Scientist: This site on the DUF1805 domain-containing protein poses a problem of coverage: nonpolar side chains spread over strands and a helix, with charged residues among them. How does a binder bury that surface while satisfying the polar groups?

The target sequence is: MVRVIPLQIEAWSAVGVEVILPKTTLLAITAGDGYIMCGALDVQLLNEKLKDRHIIAGRAVGVRTLQQLLDAPLESVTDAAEAIGIKVGMSGQEAICILAKAAS

The starting minibinder, 83 residues long, is: QEYDVELTAEILAVISDRLRELLAELDDDLVRALGRDSEIEYVSYGGNIYVFVYINDKGRVILARYNGRRKTLIPMVAVVPLQ

The predicted pose of the binder on its target:
Amino acid sequence: MVRVIPLQIEAWSAVGVEVILPKTTLLAITAGDGYIMCGALDVQLLNEKLKDRHIIAGRAVGVRTLQQLLDAPLESVTDAAEAIGIKVGMSGQEAICILAKAAS
Amino acid sequence: QEYDVELTAEILAVISDRLRELLAELDDDLVRALGRDSEIEYVSYGGNIYVFVYINDKGRVILARYNGRRKTLIPMVAVVPLQ
């Protein structure tokens, strides 16, 4: 089951996505042309097999809710995310604000 | 009133083509599995269509966002082993 949840993060609108599976829930938040996601995201795959798509994404581990995803530091980011200033160690919320501001 | 993208047969056909392109970049076996043994869920919100694909025989999950205005598919999820 997929849930799409409107979010307000500081001055910015974003969209939370929850994918409810039998043994886990996948969590993502998207704004502008990018997103952050729970530990299921394969950043290396995005950088290597989908390199020409320039995917802007960050991964946070150990999160079980959208709020935890916003609060947690990014453990890894795609090359395209780094190019716009999204860095490892940055909170999910800060990354979302960068994504939303870049699209404004 | 805010206007969500309608899930017409034409839009679903475009999403299907973009999804096959994406899966072929990842692994050709996923393209074949998509047509044989997959579950797909769509949610329209805010000018986007969120597409969830579960490919049963590979235990693979793809989440993607389709922008109806730009007609582009942005993969949001790497493949997840479910067990």

Colleague: It begins with its sheet against the target's strands and its helix beside target L45, L50 and R53. All structures and binding outcomes here are predicted, not measured. Residues belong to the binder unless we call them the target's.

Scientist: Judge L to V at position 22: does binding drop?

Colleague: No, predicted binding climbs. On the helix, L22 rests against target L50 and R53, while the smaller valine keeps only L50. Elsewhere, I74 meets target D33 and Y35, and V77 gains a backbone hydrogen bond with target D42, though L26 loses its bond to target K49. Less bulk may let the fourth strand settle closer. This becomes the current lead.

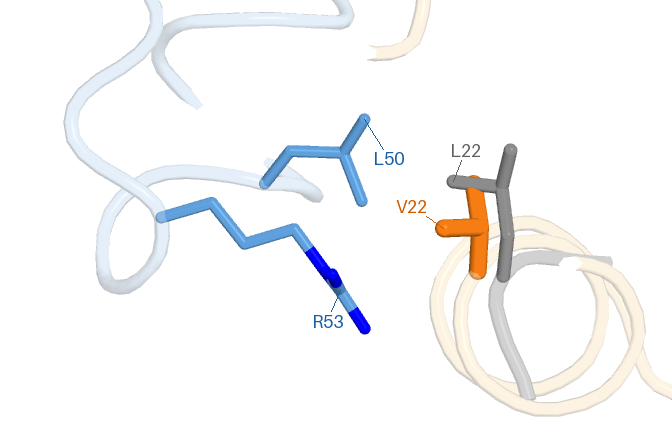
L to V at position 22 near target L50 and R53, with the old side chain gray, the new one orange and target residues blue. These views use one predicted model apiece and draw its polar contacts as dashes; the text goes by what most predictions agree on, which may be fewer bonds.

Scientist: How's binding affected by Y to F at position 50 with V to R at position 79?

Colleague: Negatively, in the prediction. On the second strand, F50 keeps target V4, V15 and V17 and adds T30. On the fourth, R79 retains the backbone bond to target A40 but loses valine's packing against target D42. That loss may matter, but neither swap is isolated. The lead stays.

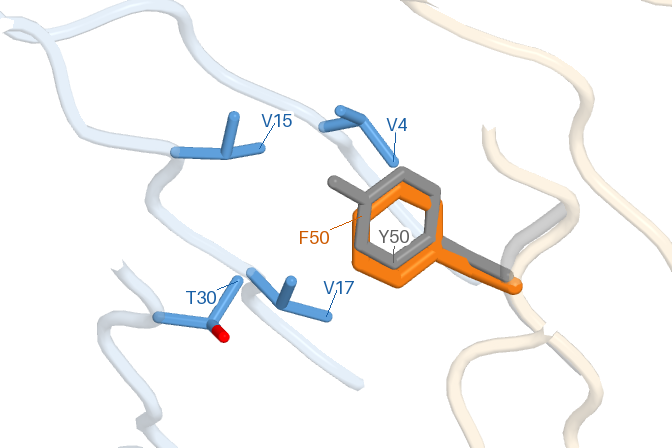
Y to F at position 50, with target V4, V15, V17 and T30.

Scientist: Does V to Q at position 43 tend to improve or spoil binding?

Colleague: It is predicted to spoil it. V43, on the first strand, touches target V2 and V4; glutamine reaches only V4. A flexible, polar side chain probably suits these valines less well, so V43 stays.

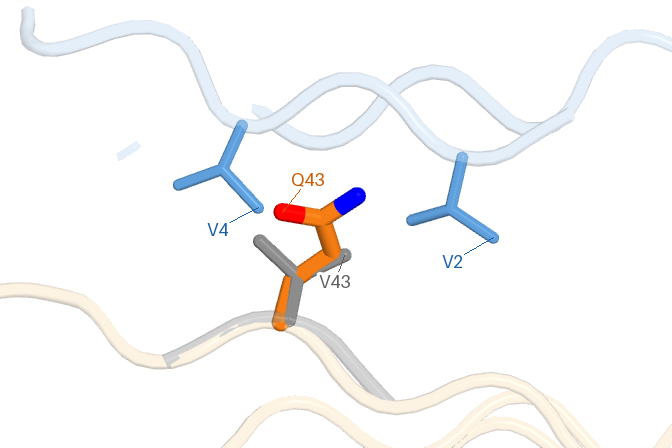
V to Q at position 43, with target V2 and V4.

Scientist: Take E to D at position 41, M to Q at position 76 and V to I at position 77. Does binding drop?

Colleague: Yes, predicted binding drops sharply. E41 lies against target M1 and V2 and bonds to the latter's backbone; the shorter aspartate has no lasting contact. Q76 still meets target Y35. I77 bonds to that tyrosine but gives up target D42, L45 and L46, and V79 loses its bond to target A40. Both the first and fourth strands seem disturbed, and nothing is kept.

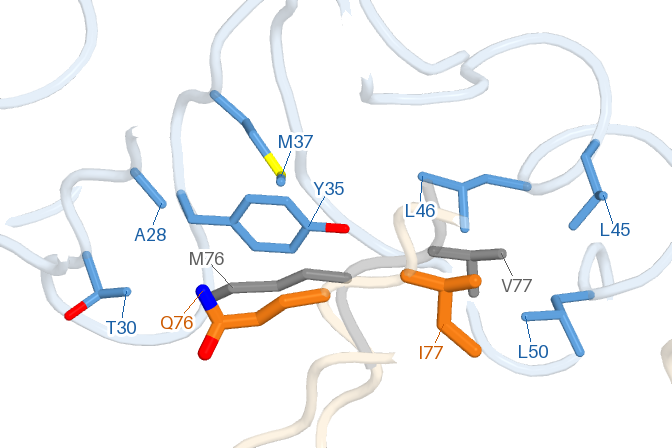
V to I at position 77 and M to Q at position 76, with target Y35, M37, L45 and L46.

Scientist: What does Y to H at position 45 do to binding?

Colleague: Little, as modelled. Both rings cover target V4, P6 and V15 from the first strand, suggesting that the smaller one suffices. The lead keeps tyrosine.

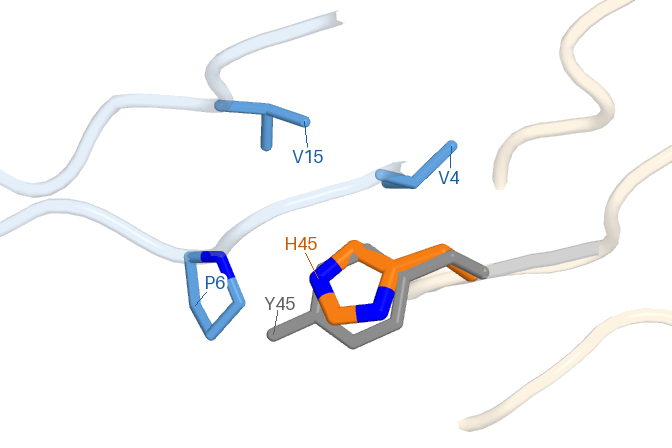
Y to H at position 45, with target V4, P6 and V15.

Scientist: Do L to I at position 26, F to L at position 52 and V to R at position 79 improve or spoil binding?

Colleague: They improve predicted binding. I26 keeps target L45 and L50 and adds a backbone hydrogen bond to target K49. On the second strand, L52 holds target V2 and V19 but releases L21, which the binder's Y54 picks up. R79 now forms a salt bridge with target D42, absent in the earlier arginine variant. That charge pairing plausibly helps, but credit belongs to the set, which becomes the current lead.

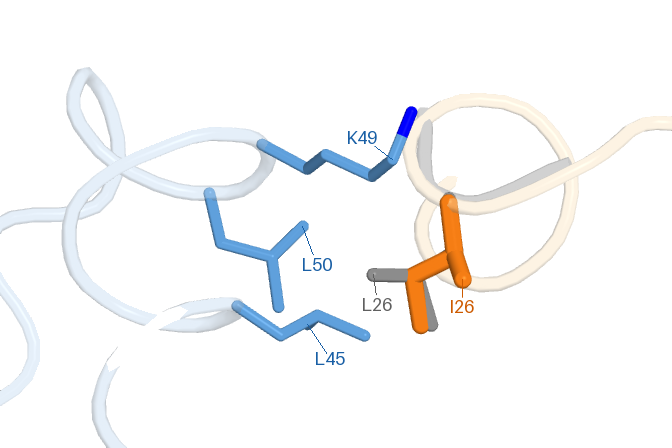
L to I at position 26, with target L45, K49 and L50.

Scientist: Judge Y to L at position 50 with V to W at position 80: does binding fall?

Colleague: Yes, computed binding falls steeply. Y50 spans target V4, V15, V17 and T30, whereas leucine reaches only V17. The bulky W80 leaves target L26 for L21 and P22, and E41 loses its bond to target V2. Poorer coverage of the valines is a plausible cause, though tryptophan may contribute. Both are discarded.

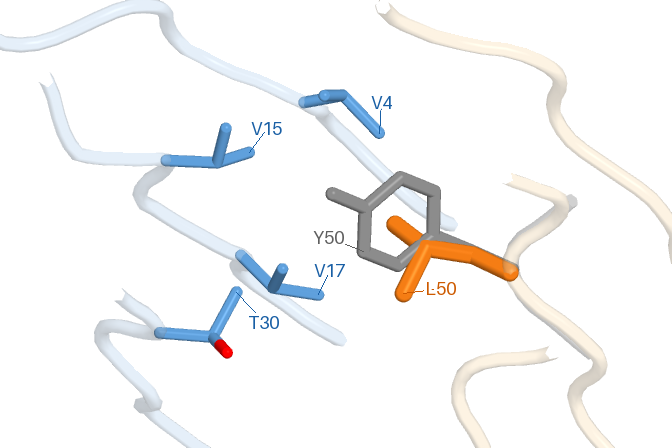
Y to L at position 50, with target V4, V15, V17 and T30.

Scientist: How's binding affected by E to K at position 41, Y to W at position 50 and R to Y at position 60?

Colleague: It isn't, really, in the prediction. K41 lets go of target M1 and V2. Y60, on the third strand, trades a salt bridge with target D42 for a graze of L45. W50 still covers target V15, V17 and T30, and M76 gains target A28 and M37. New packing may offset the lost polar contacts. The lead is unchanged.

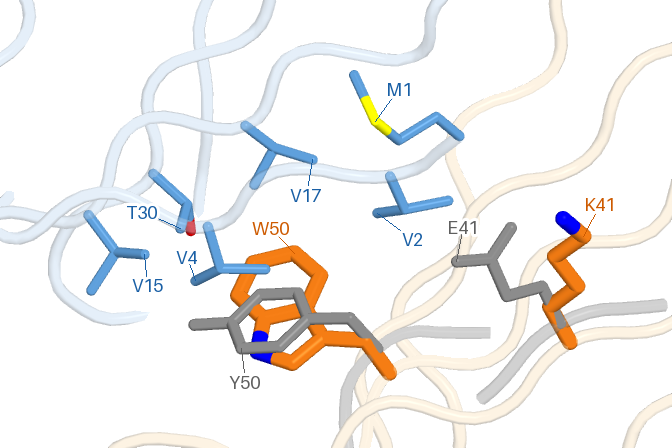
Y to W at position 50 and E to K at position 41, with target M1, V2, V4, V15, V17 and T30.

Scientist: Does I to V at position 26 help or hurt?

Colleague: Neither, by the prediction. Valine preserves the contacts with target L45, K49 and L50, although V22 slips off that last leucine. Isoleucine's extra carbon seems dispensable, but I26 remains in the lead.

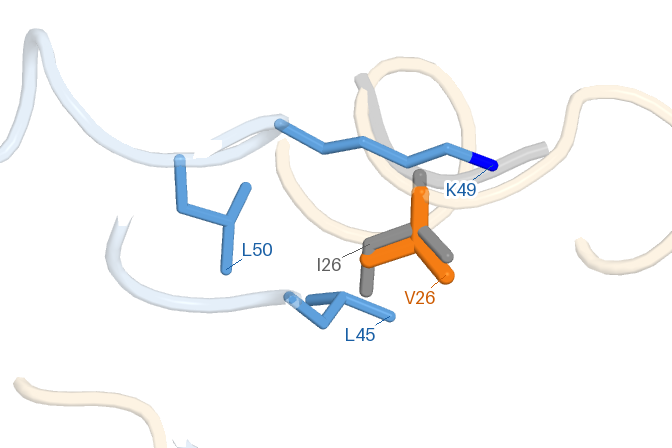
I to V at position 26, with target L45, K49 and L50.

Scientist: Consider Y to H at position 45 with Y to F at position 50. Does binding drop?

Colleague: No, modelled binding climbs. H45 keeps target V4 but loses P6 and V15, while F50 keeps target V4, V15 and V17 but loses T30. E41 adds a hydrogen bond to the backbone of target M1. Shedding a hydroxyl beside valines could help, yet each swap has appeared before without a gain, and the contacts don't readily explain this one. The pair joins the current lead.

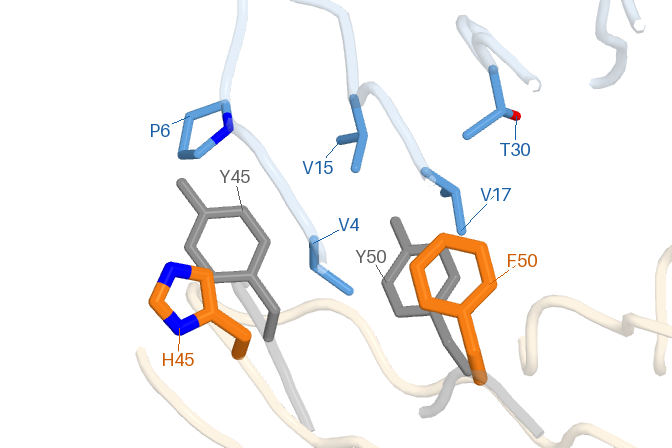
Y to F at position 50 and Y to H at position 45, with target V4, P6, V15, V17 and T30.

Scientist: How does binding respond to I to Q at position 11, D to T at position 37 and V to P at position 77?

Colleague: It is predicted to hold steady. Helix position 11 and loop position 37 have no stable target contact before or after. Proline, like valine, sits against target L45 and L46 and keeps the backbone bond with target D42, presumably through its carbonyl, since it has no amide hydrogen. These swaps aren't carried forward.

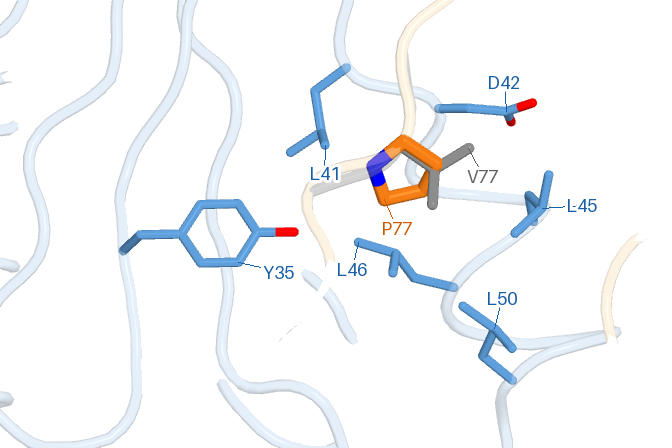
V to P at position 77, with target D42, L45 and L46.

Scientist: Tell me whether V to A at position 61, V to P at position 77 and L to R at position 82 improve or spoil binding.

Colleague: They are expected to improve it. On the third strand, V61 presses against target L26, while alanine only brushes L21 and L26 there. P77 preserves valine's contacts, and loop residue R82 grazes target K23 where leucine had no steady partner. P75 gains target L50 and M76 gains target T30, while R60 loses its salt bridge. Those gains also accompany the previous, neutral proline variant, so they can't be the whole explanation. Perhaps alanine gives the sheet room to settle. This is now the current lead.

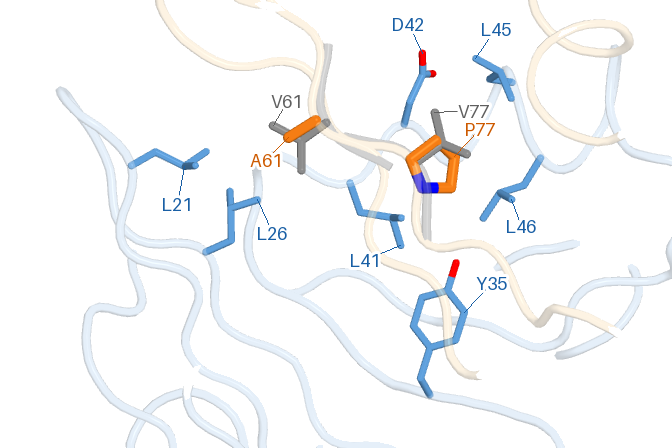
V to P at position 77 and V to A at position 61, with target L21, L26, D42, L45 and L46.

Scientist: Judge Y to S at position 54: does binding drop?

Colleague: Yes, predicted binding drops heavily. From the second strand, Y54 covers target L21 and P22, a span that small, polar serine probably cannot fill. The variant has no reliable placement on the target, so its contacts are unknown. Y54 stays.

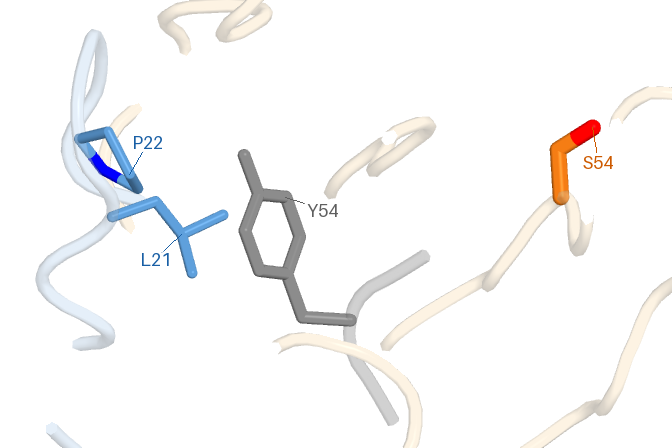
Y to S at position 54, laid onto the earlier design's pose, with target L21 and P22.

Scientist: How's binding affected by V to A at position 22, F to L at position 50 and A to H at position 61?

Colleague: Very negatively, as computed, and no trustworthy complex emerges. V22 and A61 touch the target only lightly, whereas F50 covers target V4, V15, V17 and T30. Losing that ring or crowding position 61 could be responsible. The lead stands.

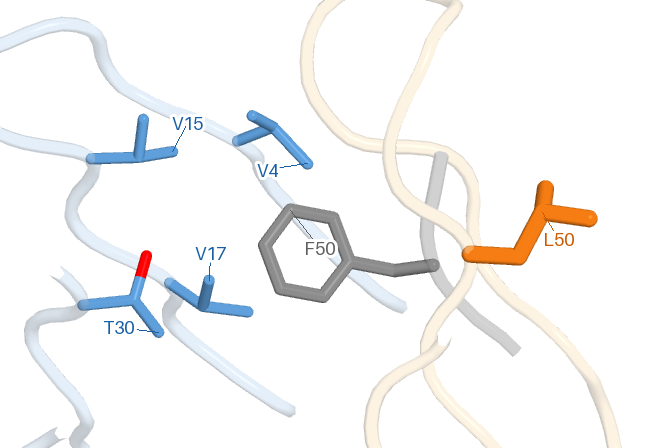
F to L at position 50, laid onto the earlier design's pose, with target V4, V15, V17 and T30.

Scientist: Does R to Q at position 82 tend to improve or spoil binding?

Colleague: It seems to do neither in the prediction. Both side chains just skim target K23, suggesting that positive charge matters little in this loop. R82 is retained.

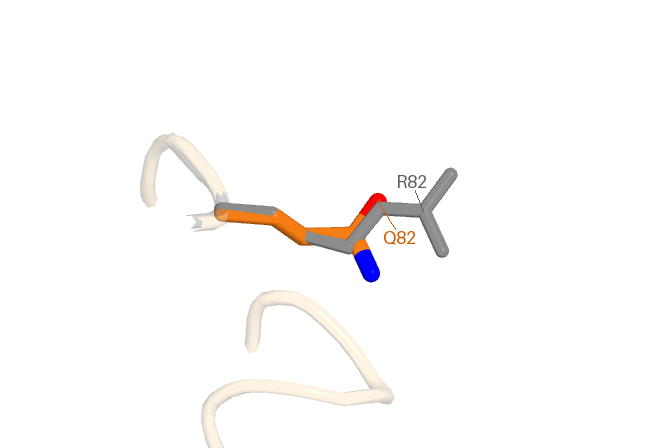
R to Q at position 82, with no target residue close enough to be drawn.

Scientist: With E to G at position 6 and M to F at position 76, does binding drop?

Colleague: Yes, predicted binding plunges, leaving the bound arrangement uncertain. Loop residue E6 has no steady target partner, but M76 nestles among target T30, Y35 and M37. A rigid ring may not fit where flexible methionine does, though glycine could also loosen the binder. Neither is kept.

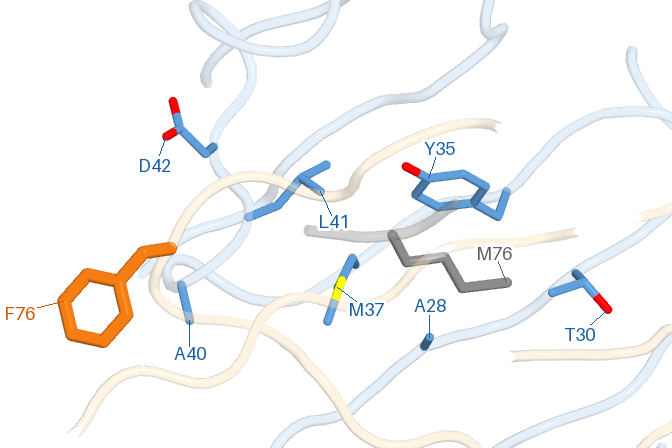
M to F at position 76, laid onto the earlier design's pose, with target T30, Y35 and M37.

Scientist: What happens to binding with L to F at position 52, A to L at position 61 and Q to E at position 83?

Colleague: It is predicted to be far weaker. F52 meets target V2 and V19, as leucine does, and L61 leans on target L26. The terminal E83 leaves target P22 and scarcely reaches K23. E41 loses its bonds to target M1 and V2, although R60 regains target D42. Added bulk in the sheet may lift the first strand away. The lead is unchanged.

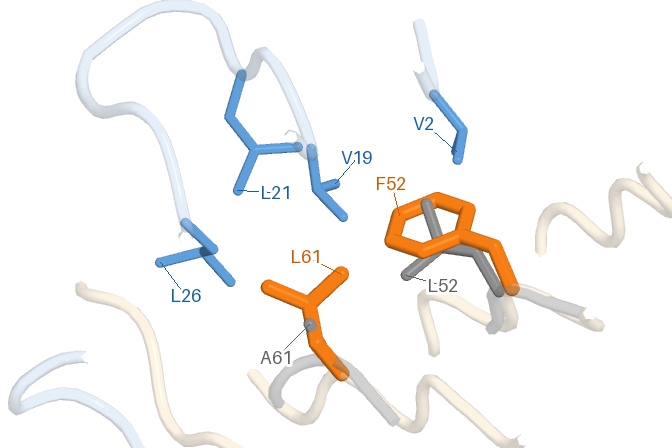
L to F at position 52 and A to L at position 61, with target V2, V19, L21 and L26.

Scientist: Do F to L at position 50, L to V at position 73 and R to L at position 79 improve or spoil binding?

Colleague: They spoil predicted binding badly, with no dependable pose to inspect. L73 only grazes target R53, but the other swaps remove the ring over the target's valines and the charge paired with target D42. Either loss could matter, and none is adopted.

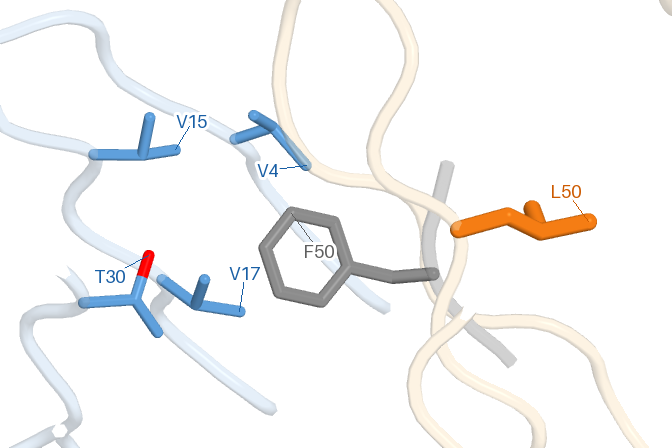
F to L at position 50, laid onto the earlier design's pose, with target V4, V15, V17 and T30.

Scientist: Which design comes out best overall?

Colleague: The current lead, carrying V22, I26, H45, F50, L52, A61, P77, R79 and R82. It is predicted to bind far better than the start, with a confidently modelled interface.

Its sequence is: QEYDVELTAEILAVISDRLREVLAEIDDDLVRALGRDSEIEYVSHGGNIFVLVYINDKGRAILARYNGRRKTLIPMPARVPRQ

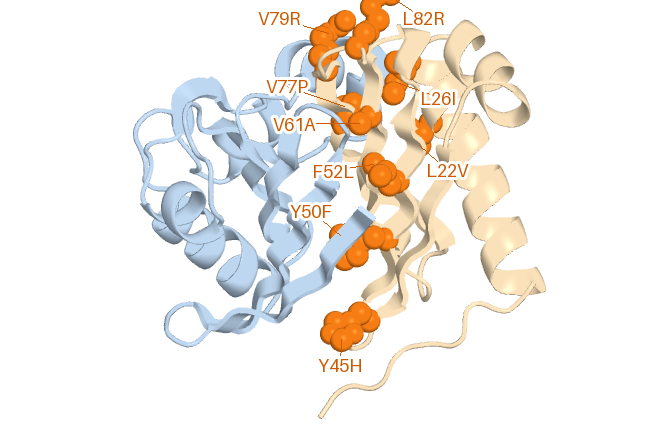
The final complex, with the target pale blue, the binder pale orange and side chains that differ from the start as orange spheres.

Scientist: So what does this target want from a binder?

Colleague: The predictions favor a largely nonpolar sheet: valine at 43 against target V2 and V4, an aromatic ring at 50 over target V4, V15 and V17, and tyrosine at 54 over target L21 and P22. On the fourth strand, they favor flexible M76, compact valine or proline at 77, backbone bonds to target A40 and D42, and R79 paired with that aspartate. Modest branched side chains suit helix positions 22 and 26, while E41 supplies useful-looking but replaceable hydrogen bonds.

They disfavor glutamine at 43 and serine at 54, each seen alone. Leucine at 50, phenylalanine at 76, tryptophan at 80 and residues larger than valine at 61 also look worth avoiding, though that evidence comes only from combined swaps.